The target was a tautomerase family protein from a Chloroflexota bacterium.

Target sequence: MINYTCIVQEGVVPNDLRAKLAANIKRISASVLDIDADSIPLEYSEIRNGFGFRGGEVSTTSMIRGQLTEPIDQETREDFMKQLLDMWRAETGCSVDELIVSVRDPQ

Starting nanobody, numbered sequentially along the chain: QVQLVESGGGLVQPGGSLRLSCAASGFTFSKSPMSWVRQAPGEGFEWVSSISPDGGTEDGDSAKGRFTTSRDDAKNTLYLQMSNLQPEDTGVYYCATGRRYDGGFLLYSWGQGTQVTVSS

This is the structural model for those sequences.
């Protein structure tokens, strides 16, 4: 099982696109982990646009933060995280400067 | 179980210096790429630097010329030496194992973070 908190900046990822991204995250997770997509909790955490300046330019960073309830092997994790990153970048295009993906084992 | 515990944060005046440490366990540290990532209050995450198993470093734009990342494989410890600190460096600094991929960043595991505050 996995749950998600996705961090997005206000005005960078449109609200209607967020619903599509959440559905895609759940579909990929269901396929990789062999679980029911509808059972996957996912929520967004929004931060204000224009914060996080780097070198005097506006910078935008989104984060897909997944928390596993059971460990997975590193090869599976790598492939899983690449699929999430590739999907997000394909859906958002050039609207995000940097994307961080994390799929973390339980403590 | 992977554990990463950051330390060395604190309050420092602008222009000051600080050294962060990260104690790692639960994986083969000497064969793992390591990174520093930071988050300011109410902001997104920013990649600060990475260091490969062989000691090669890659710095983000904000860290170039001011921060030095190093590792001690005998002690399973990652370090970040920060100099000429400015208020915009304020945030929580996280130790992570992860790597860059296709213009983004994959974080396999990361710690609880250590607070750095730069204020007069």
């Amino acid at each position: 099982m996995i749950n998600y908190t996705c961090i997005v900046q206000e005005g960078v990822v449109p609200n209607d696109l967020r619903a599509k991204l959440a559905a895609n995250i759940k579909r990929i997770s269901a396929s990789v982990l062999d679980i029911d997509a509808d059972s996957i909790p996912l929520e967004y955490s929004e931060i204000r646009n224009g914060f996080g300046f780097r070198g005097g330019e506006v910078s935008t960073t989104s984060m897909i933060r997944g928390q596993l309830t059971e460990p997975i092997d590193q090869e599976t994790r790598e492939d899983f995280m690449k699929q999430l990153l590739d999907m997000w970048r394909a859906e958002t295009g050039c609207s995000v400067d940097e994307l961080i993906v994390s799929v973390r084992d339980p403590q | 179980q992977v554990q990463l515990v950051e330390s060395g944060g604190g309050l420092v005046q602008p222009g000051g210096s600080l050294r962060l440490s990260c104690a790692a366990s639960g994986f083969t540290f000497s064969k793992s790429p390591m990174s520093w990532v930071r988050q300011a209050p109410g902001e997104g995450f920013e990649w600060v630097s990475s260091i490969s198993p062989d000691g090669g470093t890659e710095d983000g734009d904000s860290a170039k010329g001011r921060f030095t990342t190093s590792r001690d494989d005998a002690k399973n410890t990652l370090y970040l030496q920060m100099s000429n600190l400015q208020p915009e460096d304020t945030g929580v600094y996280y130790c992570a194992t992860g790597r860059r991929y296709d213009g983004g960043f994959l974080l396999y595991s990361w710690g609880q973070g250590t607070q750095v505050t730069v204020s007069s």

All structures and binding effects reported here were predicted by computation, not measured.

## Design 1

Tyr101→Trp + Leu107→Val changed the binder's CDR3 loop. Tyr101 had packed against target helix residues Lys82, Leu85 and Asp86, hydrogen-bonding to Asp86. Leu107 had touched target Ile100 and made backbone hydrogen bonds along that strand. The predicted interface was much less stable, and the starting sequence remained the parent. Trp101 kept the hydrogen bond but lost its packing on Asp86, while Val107 traded Ile100 for packing on target Ser102. The larger ring may have fitted the helix poorly.

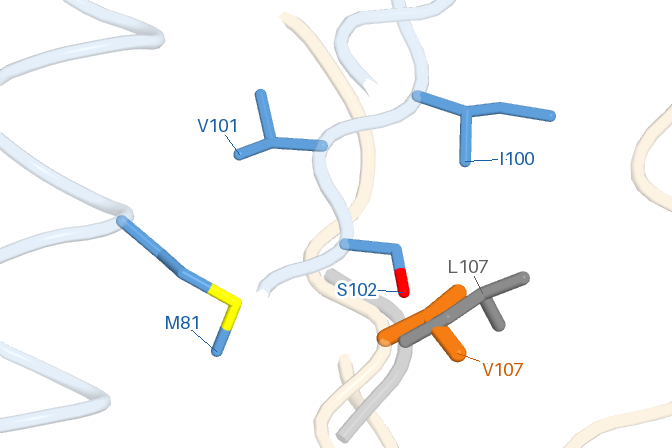
Leu107→Val near target Ile100, Val101 and Ser102, with the old side chain gray, the new one orange and target residues blue. In every panel, a dashed line is a polar contact in that particular model; the discussion ignores those that don't recur across predictions.

## Design 2

In Gly104→Pro + Tyr108→Arg, the glycine had only grazed target Leu85 and Leu99. The tyrosine had covered target helix residues Gln74, Arg77, Glu78 and Met81, hydrogen-bonding to Glu78. The computed verdict was greatly reduced binding, and the parent was kept. No reliable pose emerged, leaving the cause uncertain. Proline may have constrained the loop, or arginine may have been repelled by target Arg77.

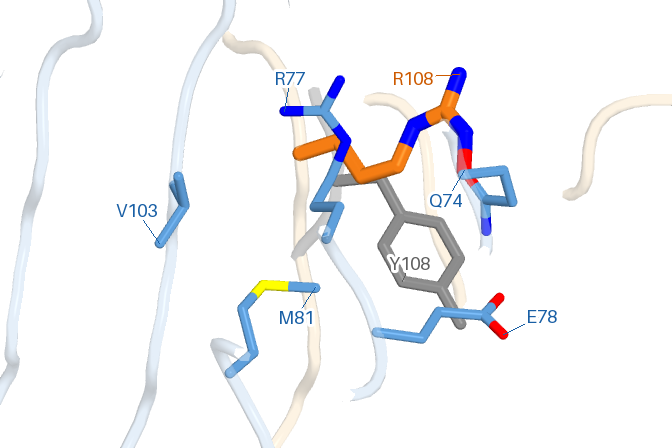
Tyr108→Arg near target Gln74, Arg77, Glu78 and Met81.

## Design 3

Tyr101→Phe + Tyr108→Gly replaced the tyrosines that hydrogen-bonded to target Asp86 and Glu78. According to the structural model, binding decreased sharply, so neither change was retained. The binder could not be placed with confidence. Removing one hydroxyl and an entire side chain plausibly left too little grip on the helix.

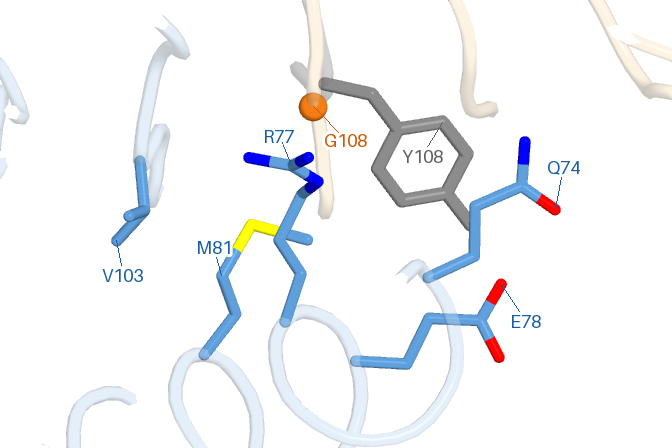
Tyr108→Gly beside target Gln74, Arg77, Glu78 and Met81.

## Design 4

Gly104→Ser + Tyr108→Phe altered the glycine near target Leu85 and the tyrosine bonded to target Glu78. With both in the sequence, predicted affinity was far lower, and the parent stood. Ser104 packed on Leu85 and hydrogen-bonded to the backbone of target Val96. Phe108 lost the Glu78 bond and its contact with target Arg77. That lost packing, or reduced loop flexibility without glycine, may have outweighed the gains.

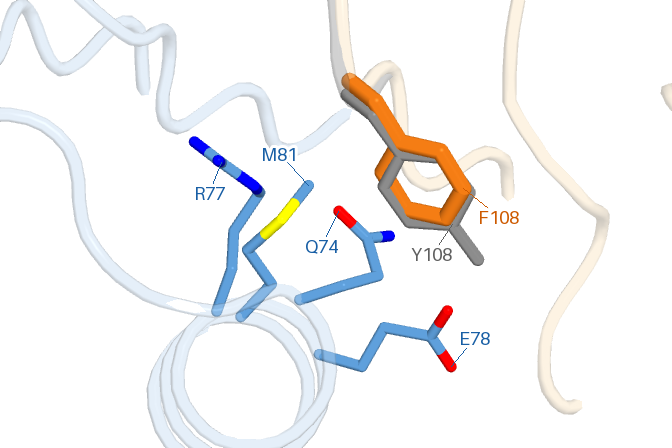
Tyr108→Phe with target Gln74, Arg77, Glu78 and Met81.

## Design 5

In Arg99→His + Ser109→Ile, the CDR3 arginine had formed a salt bridge with target Glu78, close to the like-charged Lys82. Ser109 had no persistent target contact. For predicted binding, the pair was strongly detrimental and was dropped. His99 made only a hydrogen bond to Glu78, and Ile109 found no stable partner. The pose shifted, and framework Trp110 lost contact with target Arg65 and Arg104. The shorter, largely neutral histidine probably anchored the loop less well.

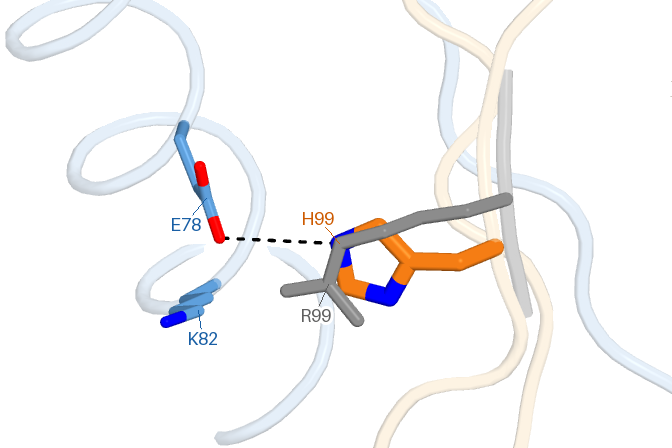
Arg99→His near target Glu78 and Lys82.

## Design 6

In Phe105→Leu + Tyr108→Gln, the phenylalanine had paired through its backbone with target strand residues Leu99 and Val101. The tyrosine had lain along the target helix from Gln74 to Met81. The modelled interface was more stable, and this design became the parent.

Leu105 preserved the pairing and added packing on target Ile100. Gln108 still touched Gln74, Arg77 and Met81 but gave up Glu78, so that hydrogen bond appeared dispensable. Binder Leu106 gained target Leu85, while Trp110 exchanged target Arg65 and Arg104 for packing on Met63 and Ser102. The smaller side chains may have let the loop settle between helix and strand, although their contributions were not separated.

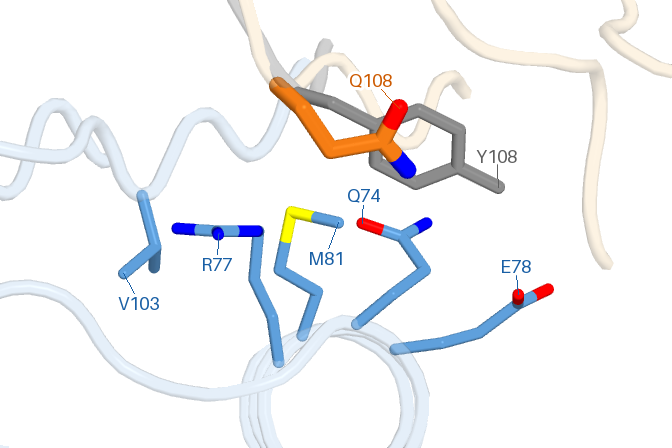
Tyr108→Gln among target Gln74, Arg77, Glu78 and Met81.

## Design 7

In Gly103→Arg + Leu107→Val, the glycine had scarcely contacted target Arg89 and Glu98. In the new parent, the leucine had packed on target Ile100 and made backbone hydrogen bonds to Val101, Ser102 and Val103. The predicted verdict was improved binding, and both changes were carried forward.

The Arg103 backbone hydrogen-bonded to target Arg89, despite their like charges. Val107, whose branched side chain suits strands, kept the Val101 pairing and packed on Ser102. Binder Trp110 moved its packing from Ser102 to Ile100, and Gln108 lost target Met81. Because Leu107→Val had also appeared in design 1, its effect may have depended on its neighbors, or the accompanying changes may have decided both outcomes.

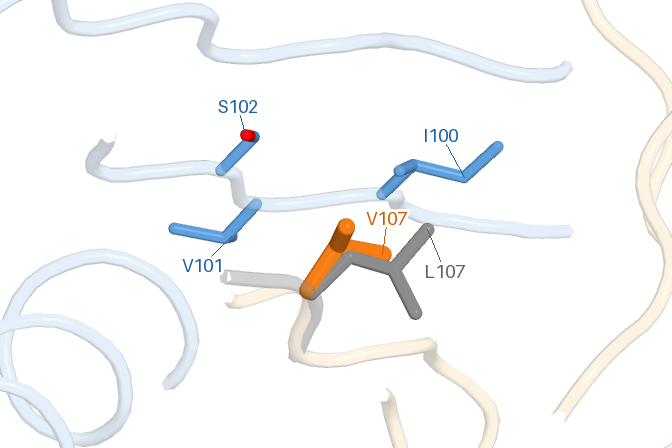
Leu107→Val beside target Ile100, Val101 and Ser102.

## Design 8

In Asp102→Ile + Gly104→Ala, the aspartate had packed on target Leu85, near the like-charged Asp86, and its backbone had bonded to Arg89. The glycine had brushed target Leu85, Arg89, Glu98 and Leu99. The model indicated a large decrease in binding, leaving design 7 as the parent. Ile102 packed on Arg89 without the hydrogen bond, and Ala104 packed on Leu85 and Leu99. Binder Tyr101 lost its hold on Asp86, suggesting that the added hydrophobic contact came at the cost of loop geometry.

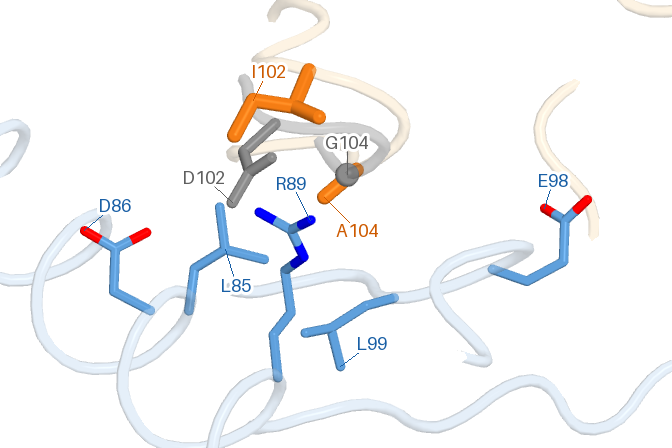
Gly104→Ala + Asp102→Ile near target Leu85, Asp86, Arg89 and Leu99.

## Design 9

Leu105→Phe + Leu106→Tyr replaced one leucine paired with the target strand and another packed against target Met81, Lys82 and Leu85. Once both were present, expected affinity was much lower, and they were discarded. No dependable pose was obtained. Phe105 had been accommodated in the starting design, so crowding of the helix by Tyr106 was the likelier, though untested, explanation.

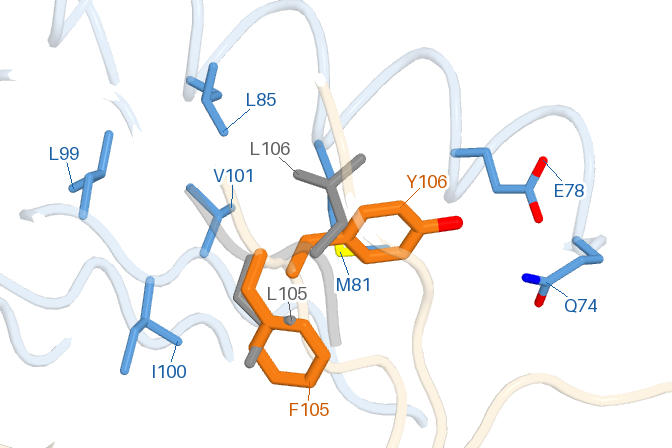
Leu106→Tyr + Leu105→Phe near target Met81, Leu85, Leu99 and Ile100.

## Design 10

Arg100→Leu + Arg103→Gly removed two CDR3 arginines, the first salt-bridged to target Glu98 and the second bonded through its backbone to target Arg89. As far as predicted binding went, this was highly detrimental, and the parent was retained. Leu100 made no lasting contact, and Gly103 only skimmed the surface around Arg89. Losing both polar links probably loosened this end of the loop.

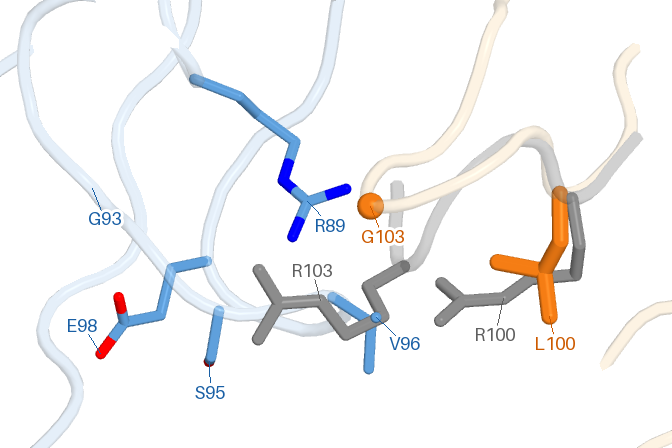
Arg103→Gly + Arg100→Leu near target Arg89 and Glu98.

## Design 11

Arg99→His + Gly104→Gln changed the salt-bridge partner of target Glu78 and the glycine beside target Leu85 and Leu99. The computed interface was far less stable, so the parent stayed. His99 hardly reached Glu78. Gln104 packed on target Leu85, Glu98 and Leu99 and bonded to the Leu99 backbone. Binder Asp102 gained a salt bridge to target Arg89, but Arg100 lost its bridge to Glu98 and Arg103 its bond to Arg89. Accommodating glutamine may have displaced these neighbors.

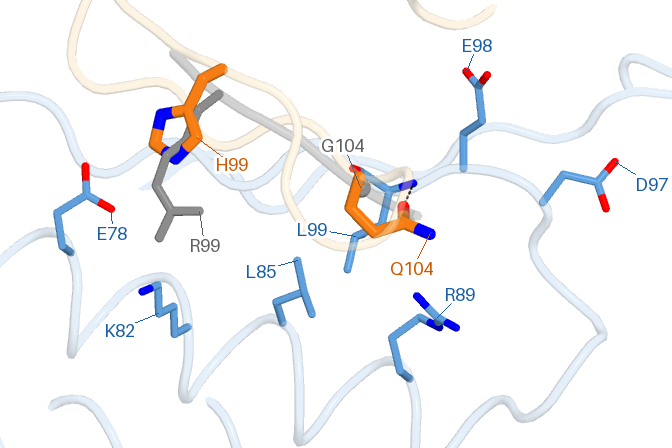
Gly104→Gln + Arg99→His with target Glu78, Leu85, Glu98 and Leu99.

## Design 12

In Arg103→Trp + Leu105→Asn, the old residues had made backbone hydrogen bonds to target Arg89 and to target Leu99 and Val101, respectively. The modelled verdict was sharply reduced binding, and neither change was kept. The binder's position was unresolved. Asparagine favors strands less than leucine and may have disturbed the pairing, while tryptophan may have crowded the loop.

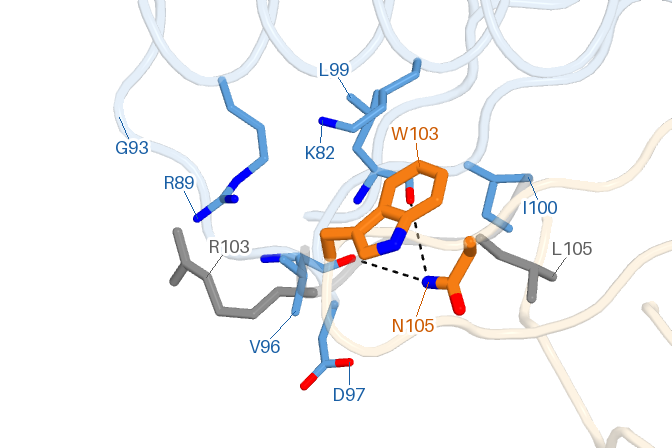
Leu105→Asn + Arg103→Trp near target Arg89, Leu99 and Ile100.

## Design 13

Arg103→His + Val107→Trp replaced the arginine next to target Arg89 and the valine that paired with target Val101 and packed on Ser102. According to the model, binding fell steeply, and the parent was unchanged. Without a trustworthy pose, the cause was unclear, but tryptophan may have been too large for a site that had held leucine or valine.

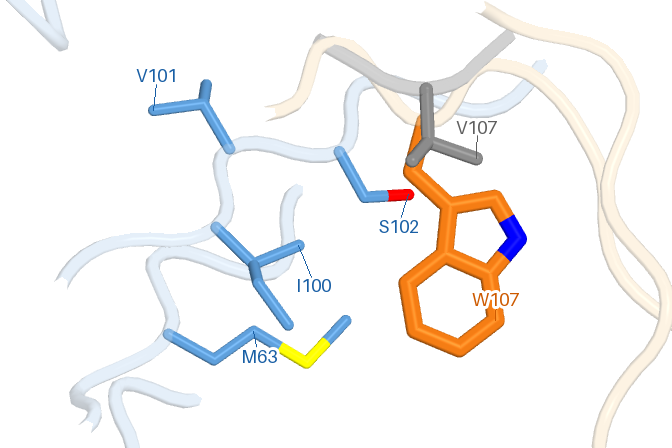
Val107→Trp beside target Met63, Ile100, Val101 and Ser102.

## Design 14

In Arg99→Asn + Leu106→Arg, the arginine had bridged to target Glu78 and the leucine had rested on target Met81, Lys82 and Leu85. With these changes, predicted affinity was far lower, and the pair was rejected. No convincing pose was found. Asparagine could not form a salt bridge, and Arg106 would presumably have placed a positive charge on a largely hydrophobic patch beside Lys82.

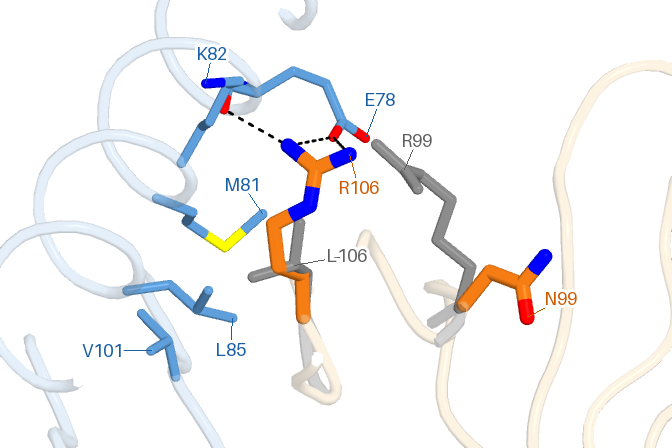
Leu106→Arg + Arg99→Asn near target Glu78, Met81, Lys82 and Leu85.

## Design 15

Gly104→Arg + Leu106→Tyr enlarged two residues facing target Leu85, which the glycine had touched lightly and the leucine had packed against. For modelled binding, the combination was severely detrimental and was not adopted. The pose was uncertain. Both side chains may have overfilled the space beside the helix, with possible repulsion between binder Arg104 and target Arg89.

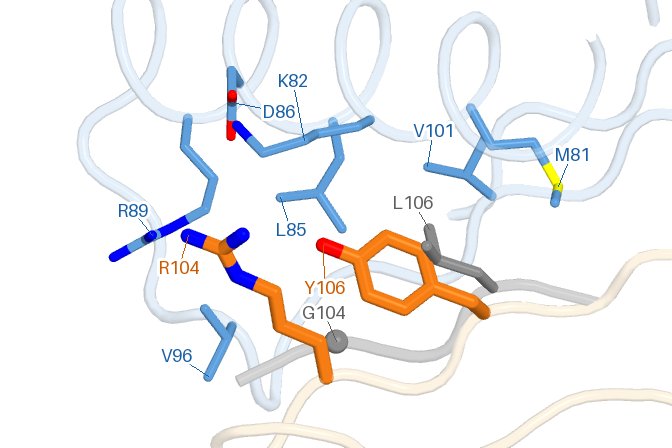
Leu106→Tyr + Gly104→Arg near target Met81, Lys82, Leu85 and Arg89.

## Design 16

Arg103→Trp + Gly104→Tyr replaced the arginine bonded to target Arg89 and the glycine lying near target Leu85 and Leu99. The predicted interface was much less stable, and the parent was kept. No pose could be assigned confidently. Adjacent aromatic residues may have prevented the loop from bending as before.

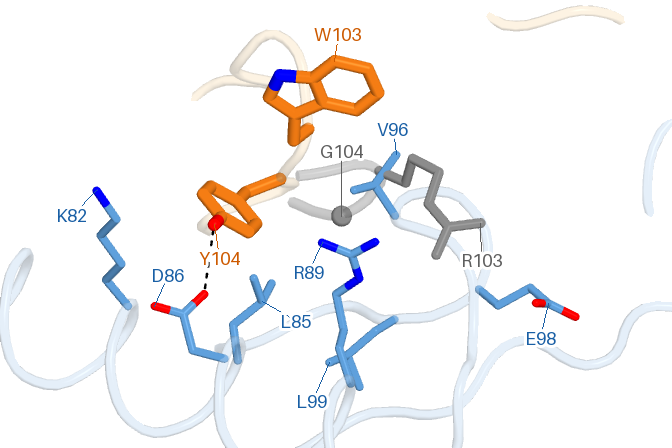
Gly104→Tyr + Arg103→Trp near target Leu85, Arg89, Glu98 and Leu99.

## Best design and target preferences

Design 7 was the best overall, carrying Gly103→Arg + Phe105→Leu + Leu107→Val + Tyr108→Gln. It was predicted to bind far better than the starting nanobody, with a confidently modelled interface.

Final sequence: QVQLVESGGGLVQPGGSLRLSCAASGFTFSKSPMSWVRQAPGEGFEWVSSISPDGGTEDGDSAKGRFTTSRDDAKNTLYLQMSNLQPEDTGVYYCATGRRYDRGLLVQSWGQGTQVTVSS

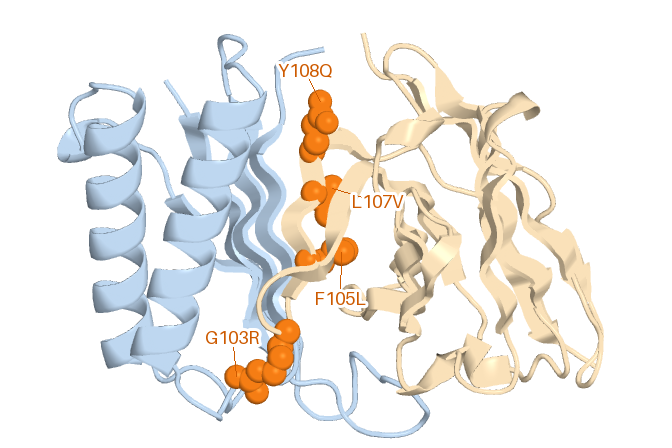
The final complex, with the target pale blue, the binder pale orange and side chains that differ from the start as orange spheres.

The predictions favored a CDR3 that paired with a target strand while packing against the neighboring helix. Because changes came in pairs, preferences at individual positions remained inferences.

Along the strand, the favored binder had medium-sized aliphatic residues, Leu105 and Val107, bonding through their backbones to target Leu99 and Val101. Framework Phe45 and Trp110 provided aromatic cover for target Ile7, Met63 and Ile100. On the helix, binder Leu106 occupied the patch around target Met81 and Leu85, Tyr101 packed nearby and hydrogen-bonded to target Asp86, and the polar Gln108 rested on target Arg77. Long, positive side chains at binder positions 99 and 100 reached target Glu78 and Glu98, while the backbones of Asp102 and Arg103 engaged target Arg89.

The predictions favored keeping binder Gly104, since every design that replaced it fared much worse, even when contacts were added. They also argued against removing the salt-bridging arginines, replacing Tyr101, or introducing aromatic rings at 103, tyrosine or arginine at 106, asparagine at 105 or tryptophan at 107.